Researcher: The target is the bacterial type III effector HopPmaJ(Pto): MHQEPFLQALRQAPEGQTFQATQAFIDTAFHYRPTRFSNGPLVNEAGKNEGSCKIFAMALLLGLSESECLQCFGDYYRIDVLDNPQAKDHANIRQFIKTGYAGLQFDEPALRLRNSPESR

The starting design is a 71-residue minibinder: SSASDAFLEFVLSLLAELPPGNKKAKAARALYEKIKSRDDKKPTKEEYEELWDLIWFALKELRKEEARARR

Folding the sequences together gives this model.
């Protein structure tokens, strides 16, 4: 598991974290399973809002603070959401600011280790 | 194998975060020990899914509680 360089970079320079770098880390470290998840009142059917699904799932596994989780959205959070508080885009980011982990539910794990060691 | 070792190491790190009294954490620890005791240290598909589900939902509750404590 190659989480330590990712976590170190995020924690040393959170406002430098990009959505692209975060997605690349997740796709390298985990196998993604499209999963229905709710975020407060927002219901995301399996296969919808996959960027949010992946980031919220990774944040649960790695123990990110809610602030660190938001920074993983990069400019979608820091610019589109923070600079435009009355806009309605990025609904899952805006909702996570309100309810955080407490409002987050997954029907099943969205991320699993990429090298599954199943026996035959 | 190195895949099995990496899996068990990651699972162990997650289990160390979980409260010892959590029912899902207790079940996950028991299953972890069963798998670790095997010669090849490999879960069946069913054991892998069960172990991961137990840990996932226990972690979700822990993160919720940790965030509540900070608010």
């Amino acid at each position: 598991m190659h989480q330590e360089p990712f976590l170190q970079a995020l924690r040393q320079a959170p406002e430098g974290q990009t959505f692209q770098a975060t997605q690349a880390f997740i796709d390298t470290a985990f196998h993604y399973r499209p999963t229905r998840f709710s975020n407060g009142p927002l219901v995301n059917e399996a296969g919808k809002n996959e960027g949010s699904c992946k980031i919220f799932a990774m944040a649960l596994l790695l123990g990110l603070s809610e602030s660190e989780c938001l920074q993983c959205f990069g400019d979608y959070y820091r610019i589109d959401v923070l600079d435009n508080p009355q806009a309605k885009d990025h609904a899952n980011i805006r909702q996570f600011i309100k309810t955080g982990y407490a409002g987050l539910q997954f029907d099943e794990p969205a991320l699993r280790l990429r090298n599954s060691p199943e026996s035959r | 194998s190195s895949a099995s070792d990496a899996f068990l190491e990651f699972v162990l790190s997650l289990l160390a975060e979980l409260p010892p009294g959590n029912k899902k954490a207790k079940a996950a620890r028991a299953l972890y020990e069963k798998i670790k005791s095997r010669d090849d240290k490999k879960p069946t598909k069913e054991e892998y899914e069960e172990l991961w589900d137990l840990i996932w939902f226990a972690l979700k509750e822990l993160r919720k509680e940790e965030a509540r404590a900070r608010r």

Where do they meet?

Modeller: The binder's third helix lies across a largely hydrophobic target patch of Ala57, Leu60, Leu61, Phe106 and Pro109, flanked by Glu66 and Arg112. Its first helix reaches target Leu113 and Pro117. Every structure and binding outcome here is computed, not measured.

Researcher: Binder Ala67, late in the third helix, rests against target Glu66. Say whether A67R raises binding.

Modeller: It doesn't; it lowers predicted binding. Despite their opposite charges, the arginine only grazes Glu66, and binder Lys45 loses contact with target Glu118.

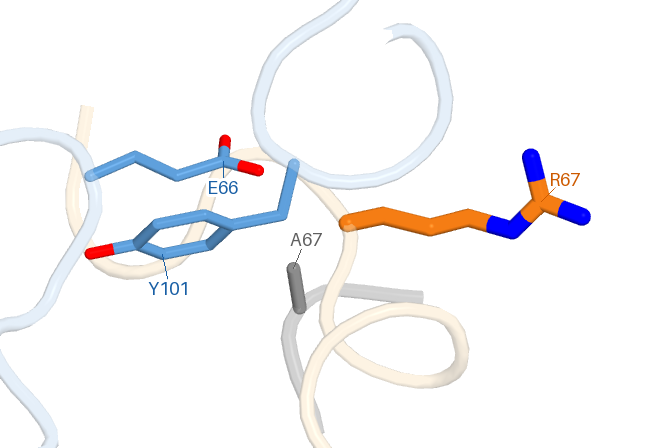
A67R beside target Glu66 and Tyr101, with the old side chain gray, the new one orange and target residues blue. Throughout, dashed lines are the polar contacts of just the one model drawn; the text counts only contacts that most of the models share.

Researcher: Binder Ala3, in the first helix, just brushes target Asn115 and Pro117. Should I expect A3H to boost binding?

Modeller: No, expect a decline. Histidine settles against Asn115, but binder Phe7 leaves target Pro117, so the added bulk may disturb nearby packing.

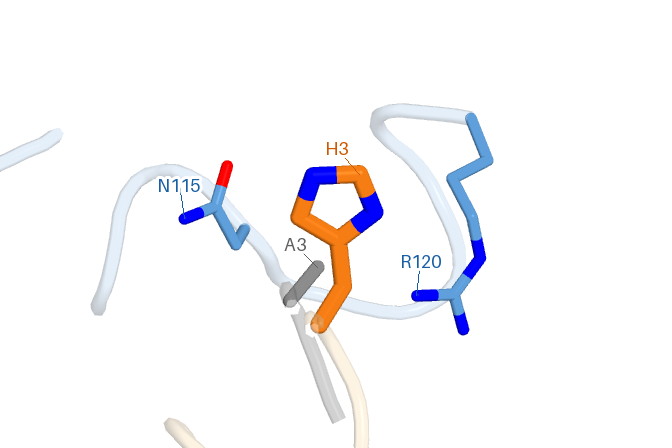
A3H with target Asn115 and Arg120.

Researcher: Binder Arg63, in the third helix, hydrogen-bonds to the target's Leu60 backbone and contacts its Gly63 and Tyr101. Could R63A weaken the interaction?

Modeller: Yes, it likely weakens it greatly. No reliable bound arrangement emerges, plausibly because alanine has neither the reach nor the side-chain hydrogen-bond donors.

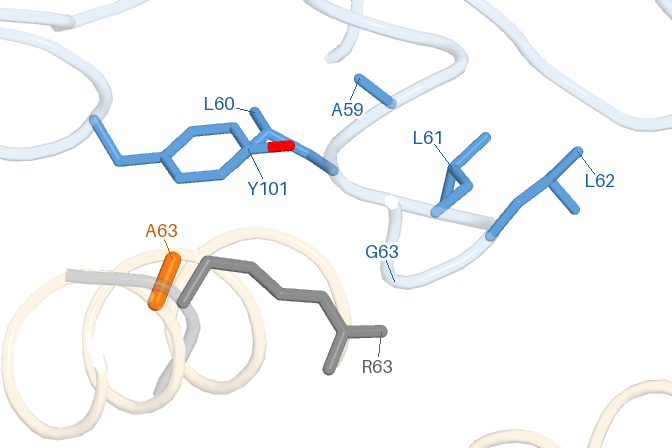
R63A laid onto the earlier pose, with target Leu60, Gly63 and Tyr101.

Researcher: Back at binder Ala67, against target Glu66, say whether A67I raises binding.

Modeller: It doesn't; predicted binding falls sharply, and the mutant's placement is uncertain. A branched hydrophobic group may fit poorly beside that carboxylate.

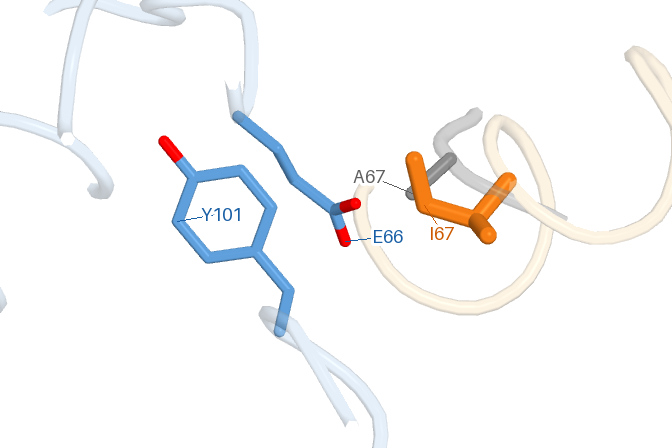
A67I with target Glu66 and Tyr101.

Researcher: Should I expect A67H, at the same Glu66 contact, to boost binding?

Modeller: No, expect a decline. Histidine keeps the contact and adds a hydrogen bond to target Glu66, so the contacts don't explain the loss.

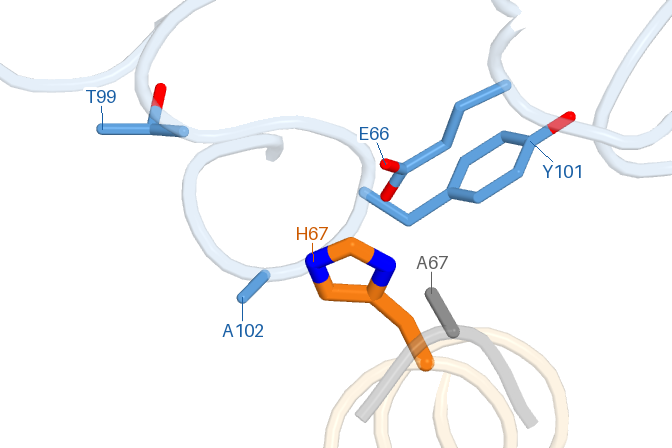
A67H with target Glu66, Thr99, Tyr101 and Ala102.

Researcher: Binder Glu49, early in the third helix, forms salt bridges with target Arg33 and Arg112 but lies near target Glu118. Could E49V weaken the interaction?

Modeller: Yes, it likely does. Valine hardly reaches Arg112, though binder Phe10 gains contact with target Leu62. The lost salt bridges probably outweigh any relief from repulsion.

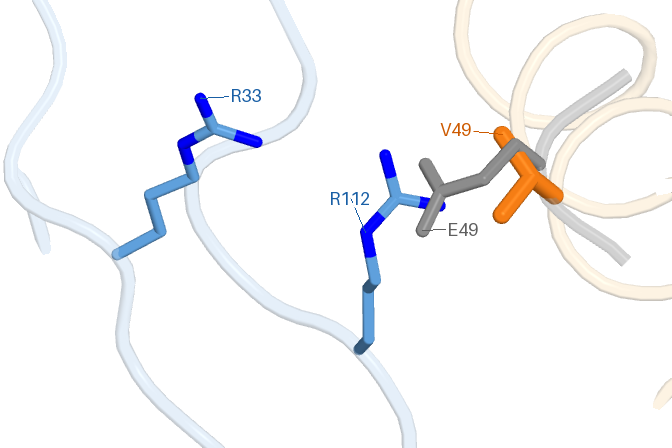
E49V with target Arg33 and Arg112.

Researcher: Say whether A67K, replacing the alanine against target Glu66, raises binding.

Modeller: It doesn't; modelled binding is much lower, with no dependable complex. A complementary charge appears insufficient here.

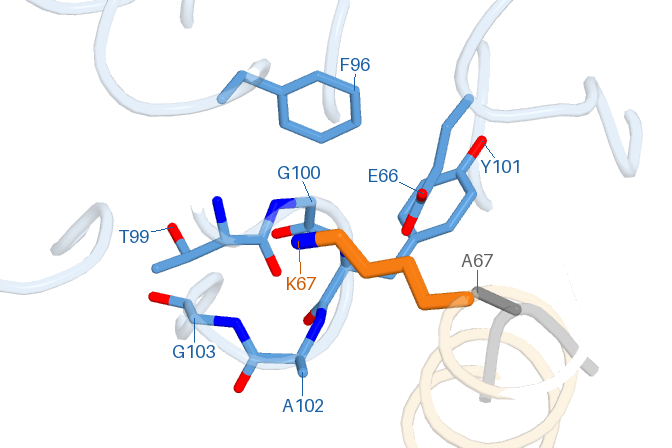
A67K laid onto the earlier pose, with target Glu66 and Tyr101.

Researcher: Binder Tyr48, in the third helix, lies against target Pro117 and Glu118. Should I expect Y48R to boost binding?

Modeller: No, expect a steep decline. The mutant can't be placed reliably. Aromatic rings stack well on proline, and flexible arginine probably can't replace that surface.

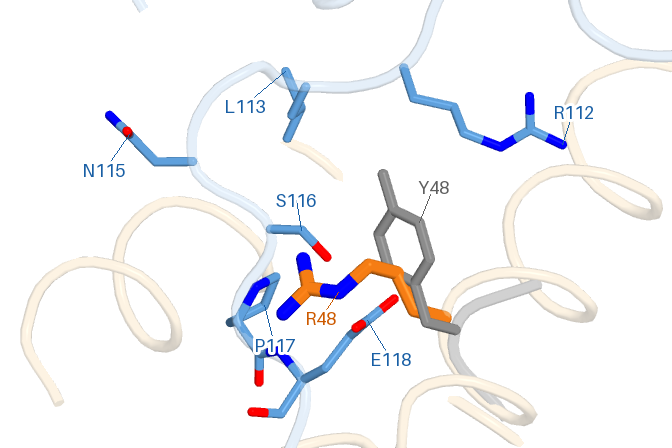
Y48R laid onto the earlier pose, with target Arg112, Pro117 and Glu118.

Researcher: Binder Asp53, in the same helix, touches target Pro109 and forms a salt bridge with target Arg112. Could D53T weaken the interaction?

Modeller: Unlikely; it should strengthen it, and this mutant becomes the working design. Threonine gives up the salt bridge and only skims Pro109. However, binder Tyr48 gains a hydrogen bond to target Ser116, and binder Trp56 reaches target Ala110. Removing a charge beside the hydrophobic patch may make it easier to bury.

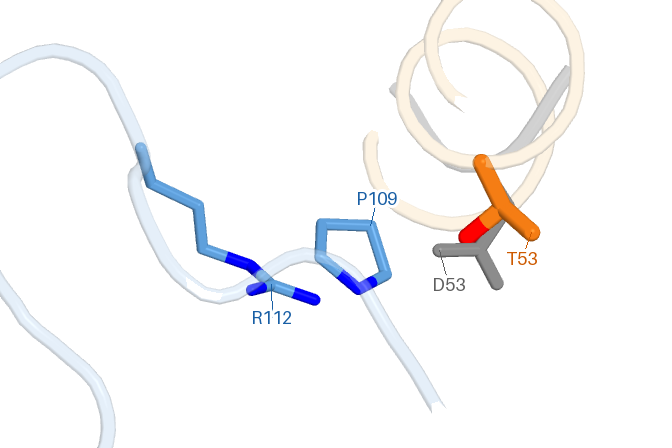
D53T with target Pro109 and Arg112.

Researcher: Binder Lys64, further along, contacts target Ala102. Say whether K64R raises binding.

Modeller: It doesn't; predicted binding falls below the working design's. Arginine hydrogen-bonds to the Ala102 backbone, and other hydrogen bonds appear elsewhere. But binder Trp56 loses target Leu60 and binder Tyr48 loses target Glu118, and that packing may matter more.

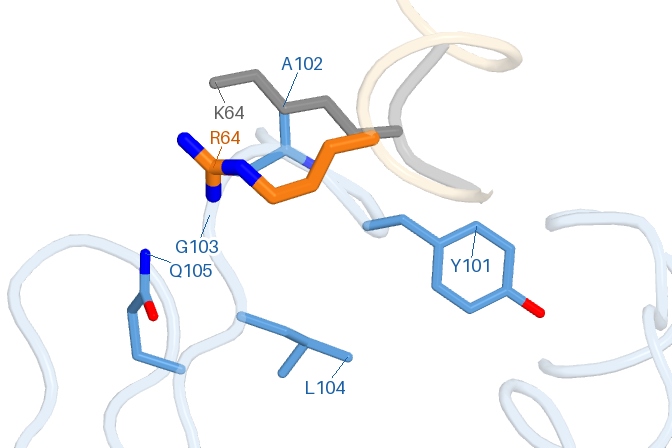
K64R with target Tyr101, Ala102 and Gln105.

Researcher: Should I expect a boost from A67T, where binder alanine meets target Glu66?

Modeller: No, expect a decline. Threonine hydrogen-bonds to Glu66, while binder Trp56 again loses target Leu60. Anything larger than alanine may alter how the helix sits.

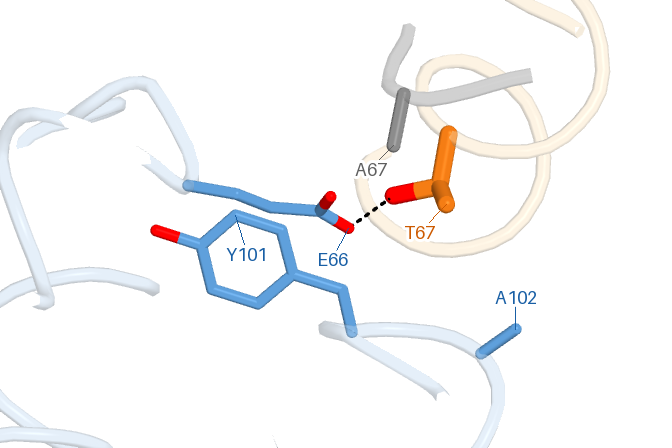
A67T with target Glu66, Tyr101 and Ala102.

Researcher: Binder Phe57, midway along the third helix, leans on target Phe106. Could F57I weaken the interaction?

Modeller: Yes, it likely weakens it severely, leaving no trustworthy pose. Isoleucine is also hydrophobic, which suggests that the ring's shape and reach matter.

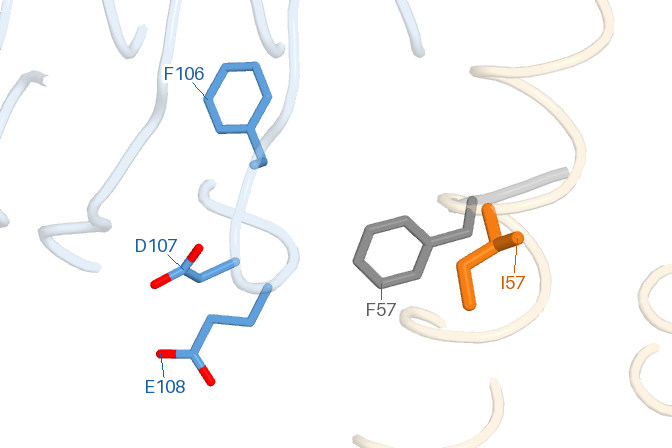
F57I with target Phe106, Asp107 and Glu108.

Researcher: Returning to binder Ala3, lightly touching target Asn115 and Pro117, say whether A3P raises binding.

Modeller: It doesn't; predicted binding is about flat, so alanine stays. Proline merely brushes Asn115, and its compact ring is probably tolerated near the start of a helix.

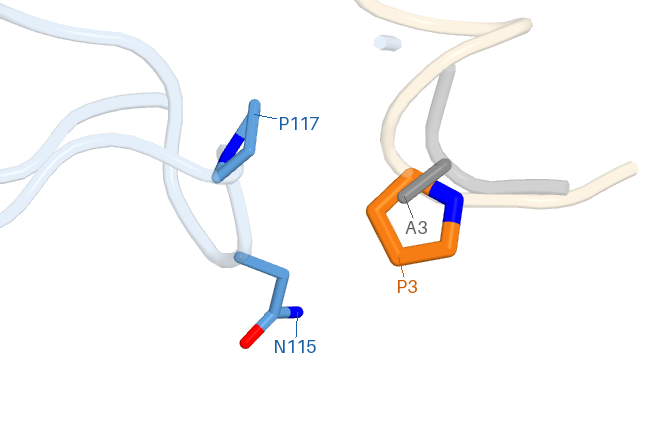
A3P with target Asn115 and Pro117.

Researcher: Binder Trp56, in the third helix, covers target Ala57, Leu60, Leu61, Phe106, Pro109 and Ala110. Should I expect W56F to boost binding?

Modeller: Yes, a boost is likely, and W56F joins D53T in the working design. Phenylalanine keeps all those contacts except Ala110. Binder Thr53 now packs against target Pro109 and binder Phe57 against target Glu108, although binder Arg71 loses its salt bridge to target Glu66 and binder Tyr48 leaves target Glu118. The smaller ring may let its neighbours settle closer.

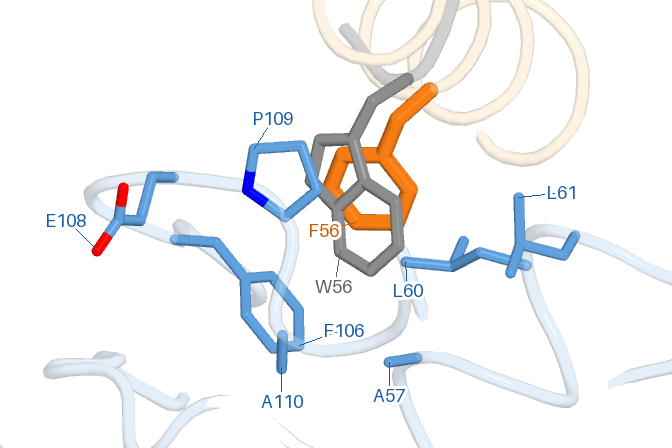
W56F with target Ala57, Leu60, Leu61, Phe106 and Pro109.

Researcher: Binder Arg63 now hydrogen-bonds to the backbones of target Leu60 and Leu61. Could R63Y weaken the interaction?

Modeller: Yes, a large loss is predicted, with no convincing complex. As alanine also fares badly, the site seems to need arginine's ability to donate to several backbone carbonyls, which bulk alone can't supply.

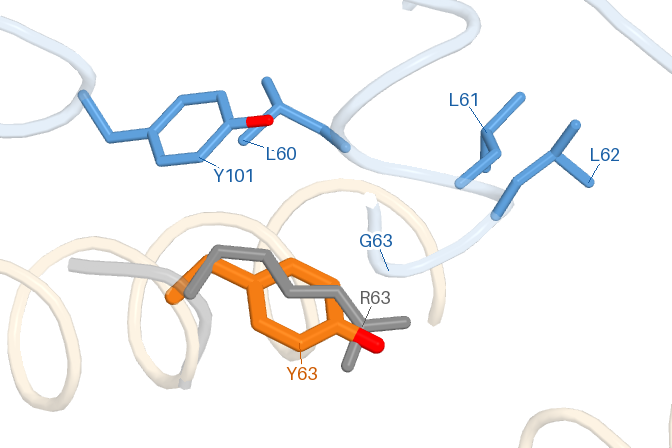
R63Y with target Leu60, Leu61, Gly63 and Tyr101.

Researcher: Binder Phe56 sits among target Ala57, Leu60, Leu61, Phe106 and Pro109. Say whether F56Y raises binding.

Modeller: It doesn't; computed binding drops steeply, and the pose is uncertain. Tyrosine adds only a hydroxyl, which may be crowded or lack a partner in this nonpolar pocket.

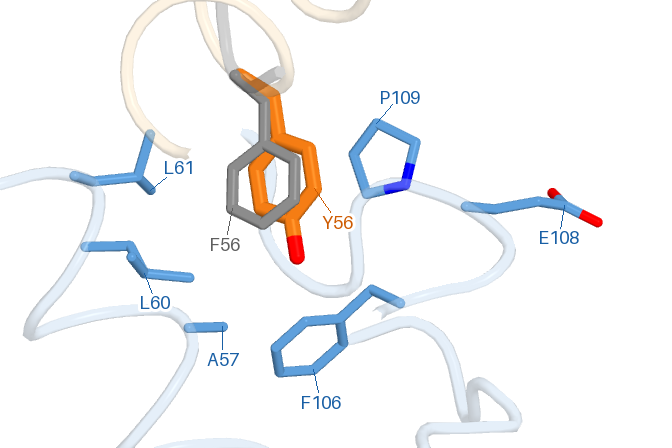
F56Y with target Ala57, Leu60, Leu61, Phe106 and Pro109.

Researcher: Should I expect F56R, in that same pocket, to boost binding?

Modeller: No, expect a major decline, again without a reliable pose. Burying a charge among those hydrophobic residues is probably costly.

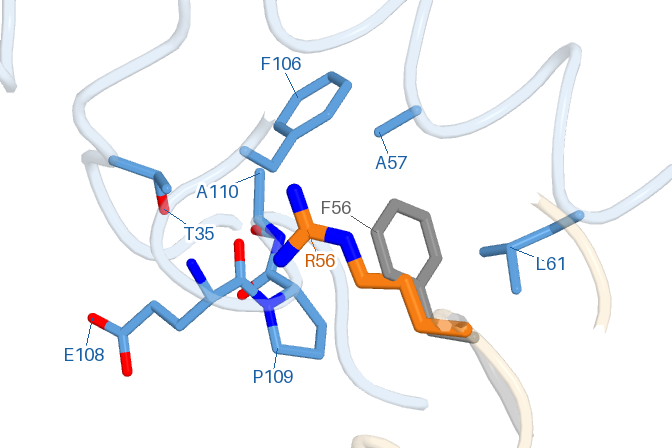
F56R laid onto the earlier pose, with target Ala57, Leu61, Phe106 and Pro109.

Researcher: Binder Leu59, a helical turn along, contacts target Leu61. Could L59V weaken the interaction?

Modeller: Unlikely; it should strengthen it, and the mutation is kept. Valine only grazes target Leu60 and Leu61, and binder Lys60 loses a hydrogen bond to the target's Leu104 backbone. Yet binder Trp52 gains packing with target Leu111, and binder Tyr48 regains target Glu118. A shorter side chain may let the helix seat better elsewhere.

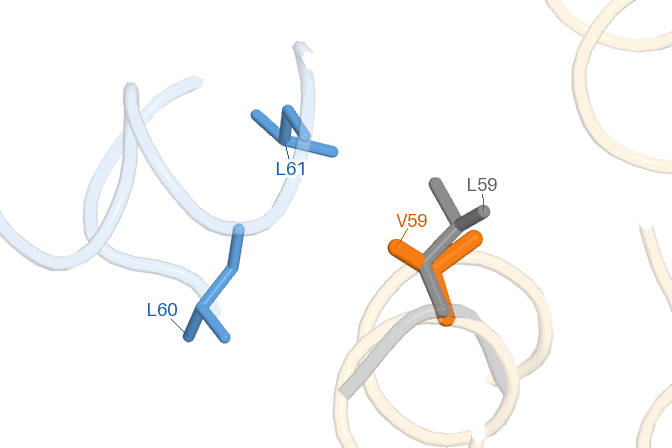
L59V with target Leu60 and Leu61.

Researcher: Which design comes out best overall?

Modeller: D53T/W56F/L59V, predicted to bind far better than the start, with a confidently modelled interface: SSASDAFLEFVLSLLAELPPGNKKAKAARALYEKIKSRDDKKPTKEEYEELWTLIFFAVKELRKEEARARR

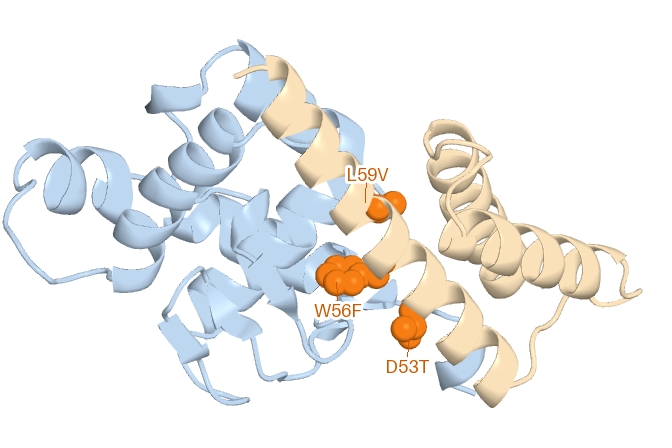
The final complex, with the target pale blue, the binder pale orange and the D53T/W56F/L59V side chains as orange spheres.

Researcher: What does this target want from a binder?

Modeller: The predictions favor an aromatic helix face. Binder Phe56 fills the hydrophobic pocket, Phe57 meets target Phe106, and Tyr48 lies on target Pro117. Binder Trp52 also packs broadly and hydrogen-bonds to the target's Leu111 backbone, though no mutant tests it. On either side, they favor binder Arg63 for the target's Leu60 and Leu61 backbone, and an acidic residue at 49 facing target Arg112.

Between and beyond those anchors, they favor compact binder residues: Thr53, Val59 and Ala67. They argue against a hydroxyl or positive charge at 56, losing the rings at 48 or 57, replacing Arg63, putting histidine at 3 or arginine at 64, and enlarging Ala67, even when that adds a hydrogen bond.